# Acid meets arginine: a three-helix binder on an ArsR-family regulator

The target is a DNA-binding transcriptional regulator of the ArsR family, from Alphaproteobacteria; the chain used may be a single domain of it. The binder is a small protein of 63 residues. Every structure and every verdict on binding below is computed, a model's reasonable guess and not a laboratory measurement.

Target sequence: MNIQELEKNSENAANFLKLLASGPRLLILCQLVEGEQNVGTLAERTGLRMTTVSQHMALMRAQSVVSTRRDGTTIYYSLASPIVEEVLAVLHKGFCE

Starting binder sequence: SNNHNMLSDEEVERIQDDARELAKDTAGLDTRVVYRAALDMHDGDEDAADVFMEARLEAVAAQ

In silico complex, binder last:
């Protein structure tokens, strides 16, 4: 890997890590580990307001951390990247063991 | 509503409240990332995204 590729990748990785540096976002992401969820279910399970969950989802969707599937008037969110799942697993091992 | 999709006072207040609620949590993020998310939150409405970003900036500065 040449230095130009490393510099570009490091900026992308740093922005990704900054997005994960949020208690509320990590709580939401943990709820998505087992499968897709709608905003109402996420709000109920995290204790966050639905509008708060929606705003965090917009931030995460803008960086491709989550993706959406529309079914009628309901939007389901799911993890969009295997690396997110791996990071969540590492954090769980490091902070919950 | 207005004939050119102008934001109502109620919509402006709601956007400002959302931005203030997220200000602390987003303070460390690249402004371009936050702006892109603000556009996404508001279906590409640049006026709404601008309202969001201005209120967020004010709230971050007040911390």
């Amino acid at each position: 890997m040449n230095i130009q590729e490393l510099e570009k990748n490091s900026e992308n990785a740093a922005n990704f890590l900054k997005l994960l540096a949020s208690g509320p976002r990590l709580l939401i992401l943990c709820q998505l580990v087992e499968g897709e969820q709608n905003v109402g279910t996420l709000a109920e399970r995290t204790g966050l307001r639905m509008t708060t969950v929606s705003q965090h989802m917009a931030l995460m969707r803008a960086q491709s951390v989550v993706s959406t599937r529309r079914d009628g008037t309901t939007i389901y969110y799911s993890l969009a990247s295997p690396i997110v799942e791996e990071v969540l697993a590492v954090l769980h091992k490091g902070f919950c063991e | 509503s207005n004939n050119h999709n102008m934001l109502s006072d109620e919509e402006v207040e709601r956007i400002q409240d959302d931005a203030r609620e997220l200000a602390k949590d987003t303070a460390g993020l690249d402004t371009r990332v936050v702006y892109r998310a603000a556009l996404d939150m508001h279906d590409g409405d640049e006026d709404a995204a601008d309202v969001f970003m201005e209120a967020r900036l004010e709230a971050v500065a007040a911390q």

The starting design lays its first two helices, and the loop between them, across the target. Much of the attraction looks electrostatic. On helix 1, the binder's Glu21 forms a salt bridge with target Arg49 and a hydrogen bond to Thr52, while Asp25 pairs with target Arg25 and hydrogen-bonds to Ser22. On helix 2, Asp40 forms a salt bridge with Arg61. Between these charged points, binder Leu22 and Met41 rest on target Gln55, and Ala37 sits against Ala58 and Leu59. In the loop, Leu29 covers Lys18 and Leu19. This design is the first reference.

## The end of helix 1 and the middle of helix 2

The opening round carries two mutations, aspartate 25 to lysine and threonine 26 to tyrosine. The double change seems to hurt predicted binding, and the reference stays. In the reference, Asp25 holds target Arg25 and Ser22, and Thr26 rests on Leu59. The variant's own placement is too uncertain to read. Lysine probably repels the arginine that aspartate attracts, but the pair can't tell us how much the tyrosine contributes.

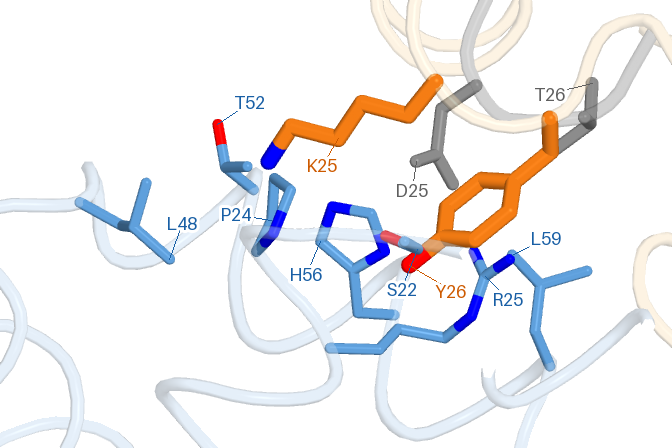
Aspartate 25 to lysine with threonine 26 to tyrosine, laid onto the earlier design's pose, with old side chains in gray, new ones in orange and target residues, including Ser22, Arg25 and Leu59, in blue. Each close-up shows one of several predicted models, with close polar atoms joined by dashes; the discussion ignores those that don't recur across predictions.

The next round changes alanine 37 to methionine. On the matter of this mutation, binding is predicted to suffer, so the reference is kept. Ala37 lies on helix 2, directly against target Ala58 and Leu59. No reliable pose exists for the methionine, but a likely reason is size: a long side chain has to fit where a methyl group sat.

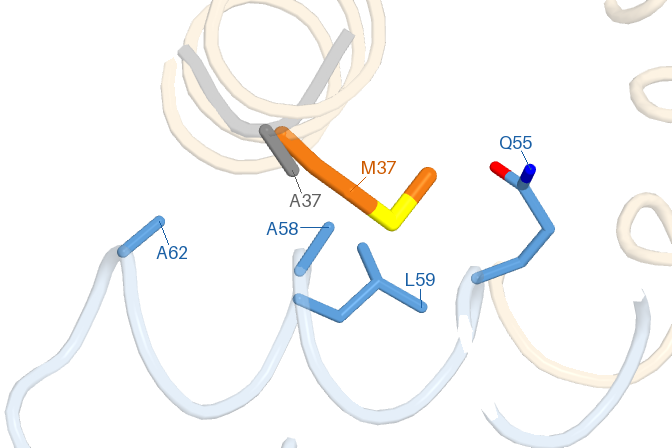
Alanine 37 to methionine, laid onto the earlier design's pose, near target Ala58, Leu59 and Ala62.

## Polar swaps on the two helices

Two mutations come together here: leucine 22 to asparagine on helix 1 and valine 33 to threonine on helix 2. Entry for this double variant. Verdict: equivalent binder, as far as the prediction goes, and the reference doesn't change. Asn22 still rests on target Gln55, as the leucine did. Thr33 keeps its contact with Gln63 and adds a hydrogen bond to it. Elsewhere, the binder's Leu29 gains Leu59 and Phe52 gains Gln55, while Thr26 loses Leu59 and Met41 loses Ala58. The gains and losses may simply offset each other.

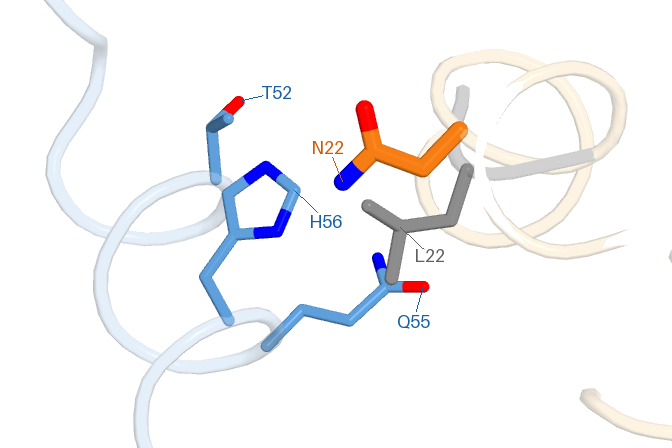
Leucine 22 to asparagine, near target Thr52, Gln55 and His56.

Glutamate 21 to aspartate is the next mutation, also on helix 1. The change seems to do nothing to predicted binding, and the reference stands. Glu21 makes the salt bridge with target Arg49 and the hydrogen bond to Thr52. The aspartate can't be placed with confidence, so its contacts are unknown. It keeps the negative charge on a shorter side chain, which may be why so little changes.

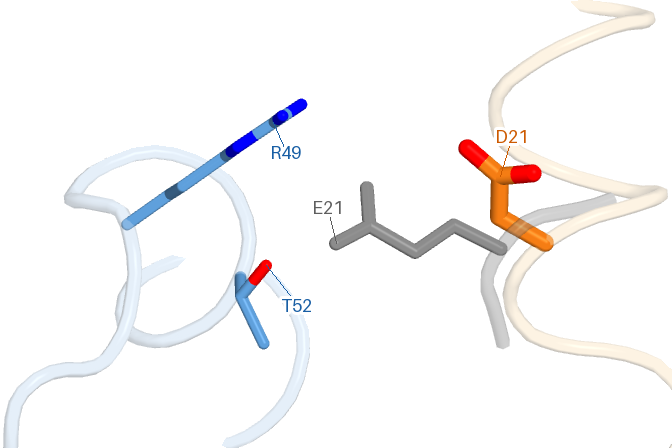
Glutamate 21 to aspartate, near target Arg49 and Thr52.

## The connecting loop and its neighbor on helix 2

In this round glycine 28 becomes aspartate. On the matter of this loop mutation, predicted binding is unaffected, and the reference remains the starting design. Gly28 only grazes target Lys18. A negative charge beside a lysine might be expected to help, but none of that shows here, and the uncertain pose of the new side chain leaves the result unexplained.

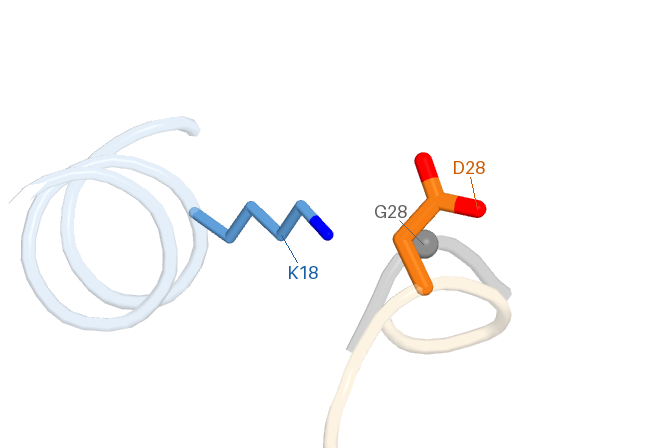
Glycine 28 to aspartate, near target Lys18.

Now aspartate 30 to leucine, in the loop, is paired with alanine 37 to leucine, on helix 2. Entry for the double variant. Verdict: impaired binder, by prediction, and the reference is retained. Asp30 makes only slight contact with target Asn15, whereas Ala37 sits squarely on Ala58 and Leu59. Neither leucine has a trustworthy pose. Crowding at position 37 is a plausible cause, in keeping with the methionine result, but this pair doesn't separate it from the loss of the aspartate.

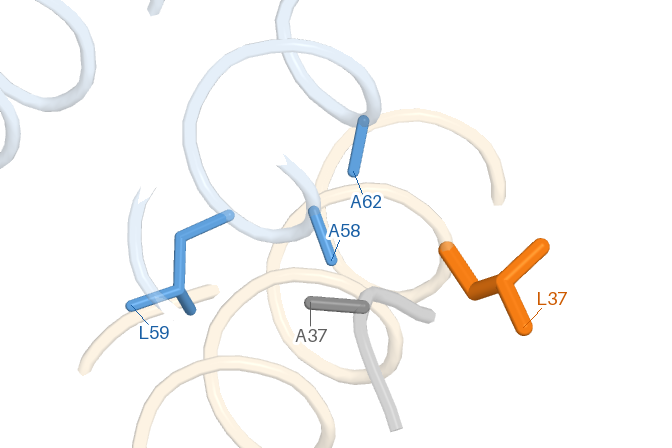
Alanine 37 to leucine, laid onto the earlier design's pose, near target Ala58, Leu59 and Ala62.

## Loop and helix 2 changed together

The next pair is threonine 26 to serine and aspartate 40 to glutamate. Together they seem to help predicted binding, and the variant becomes the new reference. Ser26 touches target Leu59 more lightly than threonine did. Glu40 keeps the salt bridge with Arg61 and also lies against Ala58, probably because its side chain is longer. At the end of helix 1, the backbone of Asp18 now hydrogen-bonds to Gln55. Asp25 makes a backbone hydrogen bond to target Arg25 and touches His56, but gives up its salt bridge. The improvement belongs to the pair, not to either mutation alone.

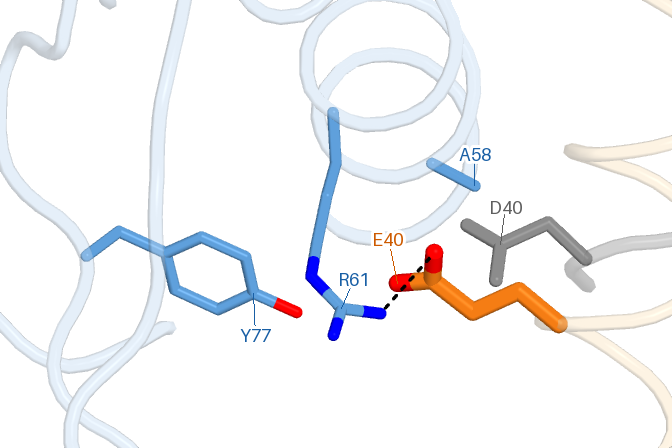
Aspartate 40 to glutamate, near target Ala58, Arg61 and Tyr77.

Built on that reference, the next variant combines glycine 28 to aspartate with alanine 37 to glycine. On the matter of this pair, binding is predicted to improve, and both mutations are carried forward. Asp28 barely reaches target Lys18, and Gly37 makes only light contact with Ala58, Leu59 and Ala62. Around them, binder Asp18 now rests on Gln55, Leu22 on His56 and Glu40 on Ala62, while Asp25 loses His56 and Val33 loses Ala62. Removing bulk at position 37 may let the neighboring side chains settle better. Aspartate 28 alone made no difference in the starting design, which points toward glycine 37, but the background has changed since then and the credit stays shared.

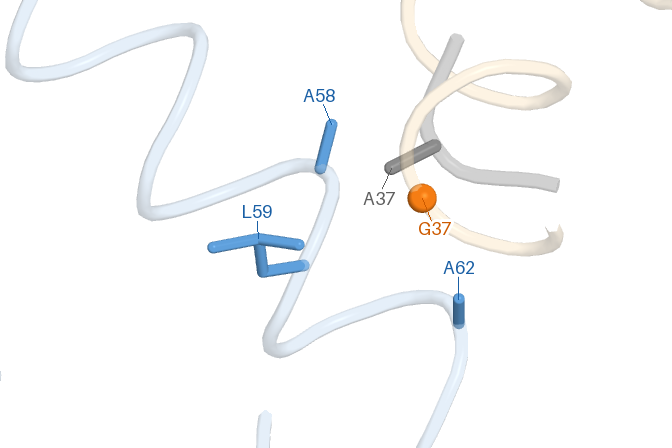
Alanine 37 to glycine, near target Ala58, Leu59 and Ala62.

## The Arg25 corner and the loop beside it

This round changes aspartate 25 to methionine. Entry for the variant. Verdict: impaired binder, according to the model, and the reference holds. In the reference, Asp25 rests on target Pro24 and its backbone hydrogen-bonds to Arg25. Methionine keeps both contacts and adds Thr52 and His56, while Asp18 loses its packing on Gln55 and Leu22 its contact with His56. More contact at the mutated position doesn't rescue the design, perhaps because the negative charge near Arg25 is gone.

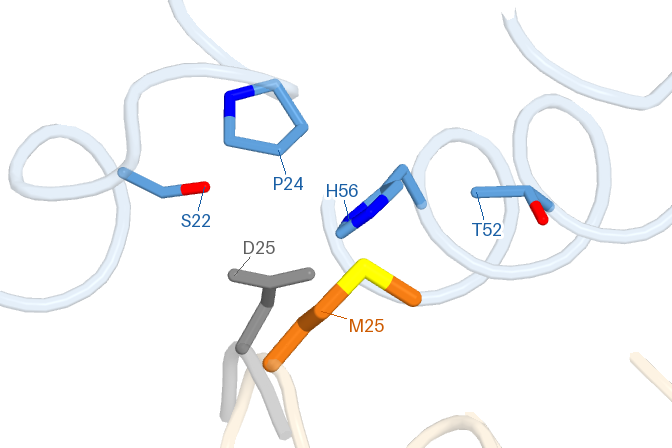
Aspartate 25 to methionine, near target Ser22, Pro24, Thr52 and His56.

Two loop mutations follow, aspartate 28 to glutamine and aspartate 30 to glutamate. The double change seems to hurt predicted binding badly, and the reference is unchanged. On paper the contacts look richer. The side chain of Gln28 hydrogen-bonds to the backbone of target Lys18 and Ala21 and lies along Lys18, and Glu30 both touches and hydrogen-bonds to Asn15. The contacts therefore don't explain the large loss, and the pair doesn't show which mutation causes it.

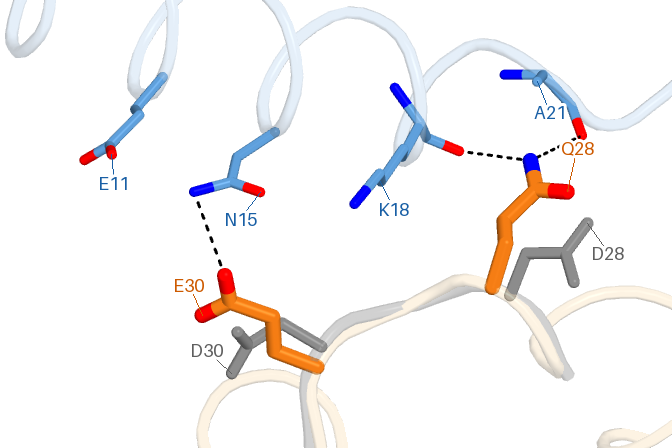
Aspartate 28 to glutamine with aspartate 30 to glutamate, near target Glu11, Asn15, Lys18 and Ala21.

Here aspartate 25 to lysine is tested by itself. On the matter of this mutation, binding is predicted to suffer heavily, and the reference stays. Asp25 still has its contact with target Pro24 and its backbone hydrogen bond to Arg25 before the change; afterward no pose is dependable. With no partner mutation to share the blame, the charge reversal beside an arginine is the likeliest reason.

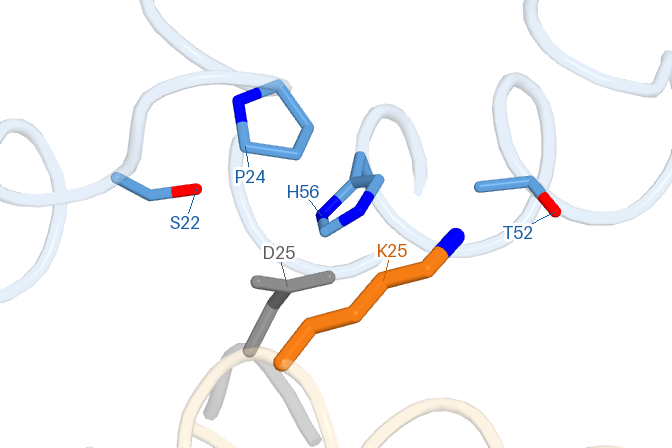
Aspartate 25 to lysine, laid onto the earlier design's pose, near target Ser22, Pro24, Thr52 and His56.

## Helix 2 neighbors and the middle of helix 1

Valine 33 to isoleucine and valine 34 to glutamate arrive together on helix 2. Entry for the double variant. Verdict: severely impaired binder, by prediction, and the reference is kept. Val33 rests on target Asn15 and Gln63, and Val34 lightly touches Leu59. The new side chains can't be placed confidently. A charged glutamate near greasy Leu59 is a poor match and may be the problem, though the isoleucine can't be ruled out.

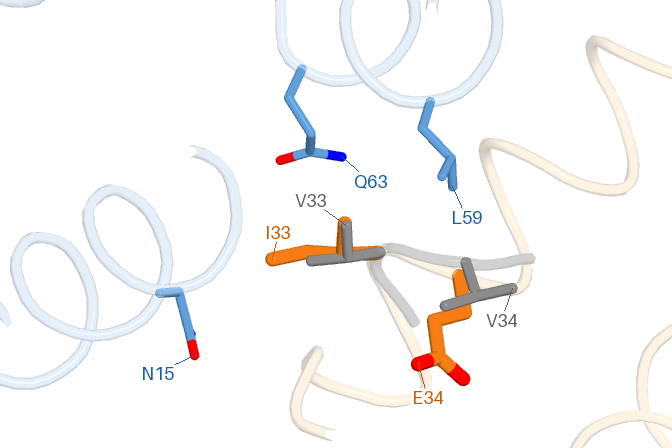
Valine 33 to isoleucine with valine 34 to glutamate, near target Asn15, Leu59 and Gln63.

Aspartate 18 to glycine is next, on helix 1. The change seems to help predicted binding, and glycine 18 joins the reference. Asp18 both rests on target Gln55 and hydrogen-bonds to it through its backbone. Glycine loses the side-chain contact but keeps the backbone hydrogen bond, which needs no side chain. That suggests why the aspartate is dispensable; why its removal is an improvement is less clear.

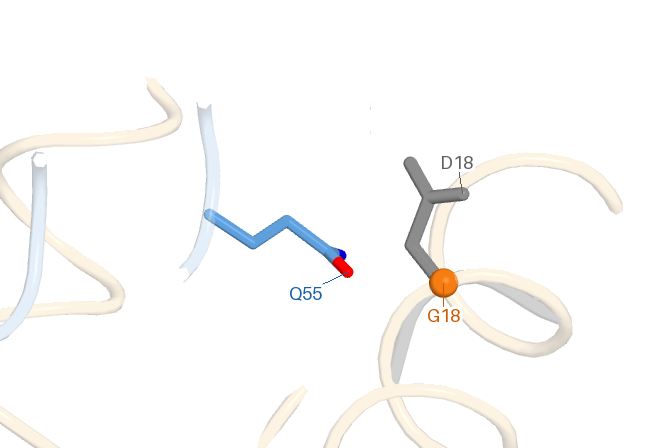
Aspartate 18 to glycine, near target Gln55.

## Loop, helix 2 and the far helix

The next pair is aspartate 30 to leucine and methionine 41 to leucine. On the matter of this double mutation, binding is predicted to suffer greatly, and the reference stays put. Asp30 only brushes target Asn15, while Met41 covers Gln55, Ala58 and Leu59. Neither replacement has a usable pose. Leucine is as greasy as methionine but shaped differently, so a poorer fit at 41 is possible; the loss of the loop aspartate is equally possible.

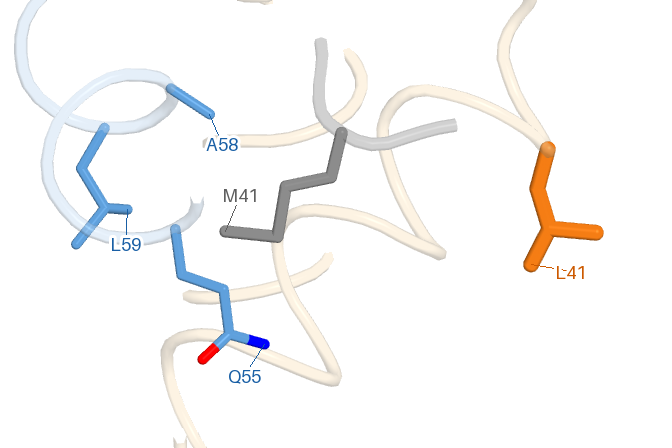
Methionine 41 to leucine, laid onto the earlier design's pose, near target Gln55, Ala58 and Leu59.

Aspartate 28 to glutamate is tried alone. Entry for the variant. Verdict: impaired binder, in the model's estimate, and aspartate 28 remains. Both side chains barely meet target Lys18 and both are negative, so neither the contacts nor the charge explains the drop. The extra length of glutamate is the one obvious difference.

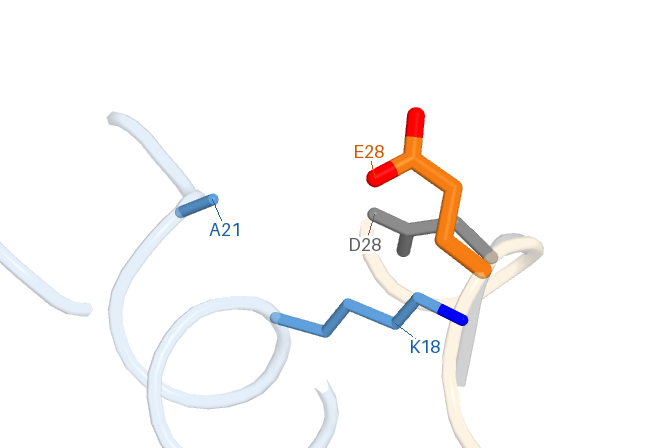
Aspartate 28 to glutamate, near target Lys18 and Ala21.

This round turns to helix 3, with arginine 56 to tyrosine. The change seems to help predicted binding by a large margin, and the variant becomes the reference. Neither side chain has a steady contact with the target, so any benefit is presumably indirect, perhaps through the way the binder's own helices sit. Elsewhere, Glu21 gains a hydrogen bond to Thr52, and Asp25 regains its hydrogen bond to Ser22 and salt bridge with Arg25. Leu22, in exchange, loses Gln55, His56 and Leu59.

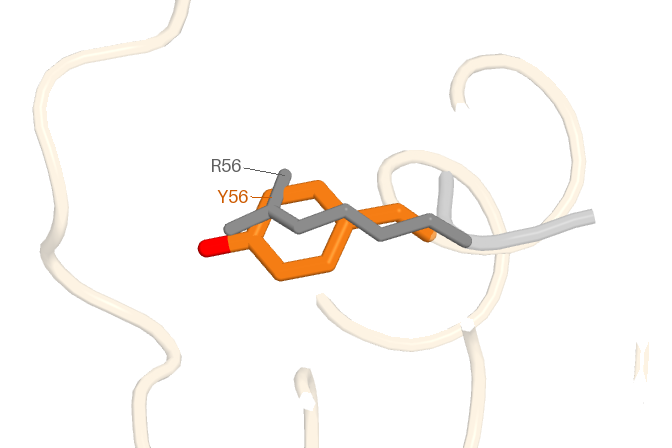
Arginine 56 to tyrosine on helix 3, with no target residue close enough to be drawn.

## The finished interface

The best design overall is this tyrosine 56 variant, which also carries glycine 18, serine 26, aspartate 28, glycine 37 and glutamate 40. It is predicted to bind far better than the starting design.

Final binder sequence: SNNHNMLSDEEVERIQDGARELAKDSADLDTRVVYRGALEMHDGDEDAADVFMEAYLEAVAAQ

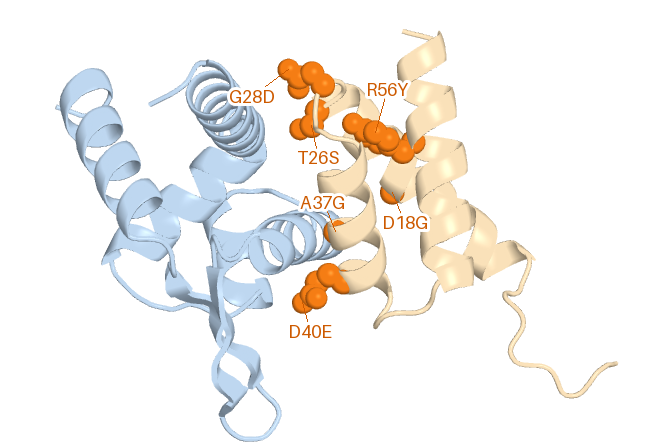
The whole final complex, with the target in pale blue, the binder in pale orange and the side chains that differ from the start as orange spheres.

## What this target wants from a binder

The predictions favor acidic side chains facing the target's arginines. Position 25 is the clearest case: aspartate meets target Arg25 and Ser22, and both lysine and methionine are predicted to be worse there. Glutamate 21 serves Arg49 and Thr52, with aspartate an apparent equal. At position 40, glutamate spans Arg61 and Ala58, though its benefit was only seen alongside serine 26. Nothing without a negative charge was tried at 21 or 40.

Where helix 2 crosses Ala58 and Leu59, the predictions favor very little bulk. Methionine at 37 is unfavorable by itself, leucine appears in a losing pair and glycine in a winning one. Nearby, Met41 and Val33 provide the greasy contacts with Gln55, Ala58 and Gln63. Threonine at 33 looks tolerable, while leucine at 41, and isoleucine at 33 beside glutamate at 34, appear only in pairs that lose heavily. At position 18, glycine is enough, since the backbone makes the contact with Gln55.

In the loop, Leu29 covers Lys18 and Asp30 hydrogen-bonds to Asn15. Aspartate is the safer choice at 30, though its replacements were only ever tested in pairs. At 28, aspartate is preferred to glutamate, and extra contacts from longer side chains there are no promise of better binding. Above all, avoid positive charge next to Arg25 and bulk at position 37, and don't ignore residues away from the interface: tyrosine 56 brings a large predicted gain without touching the target.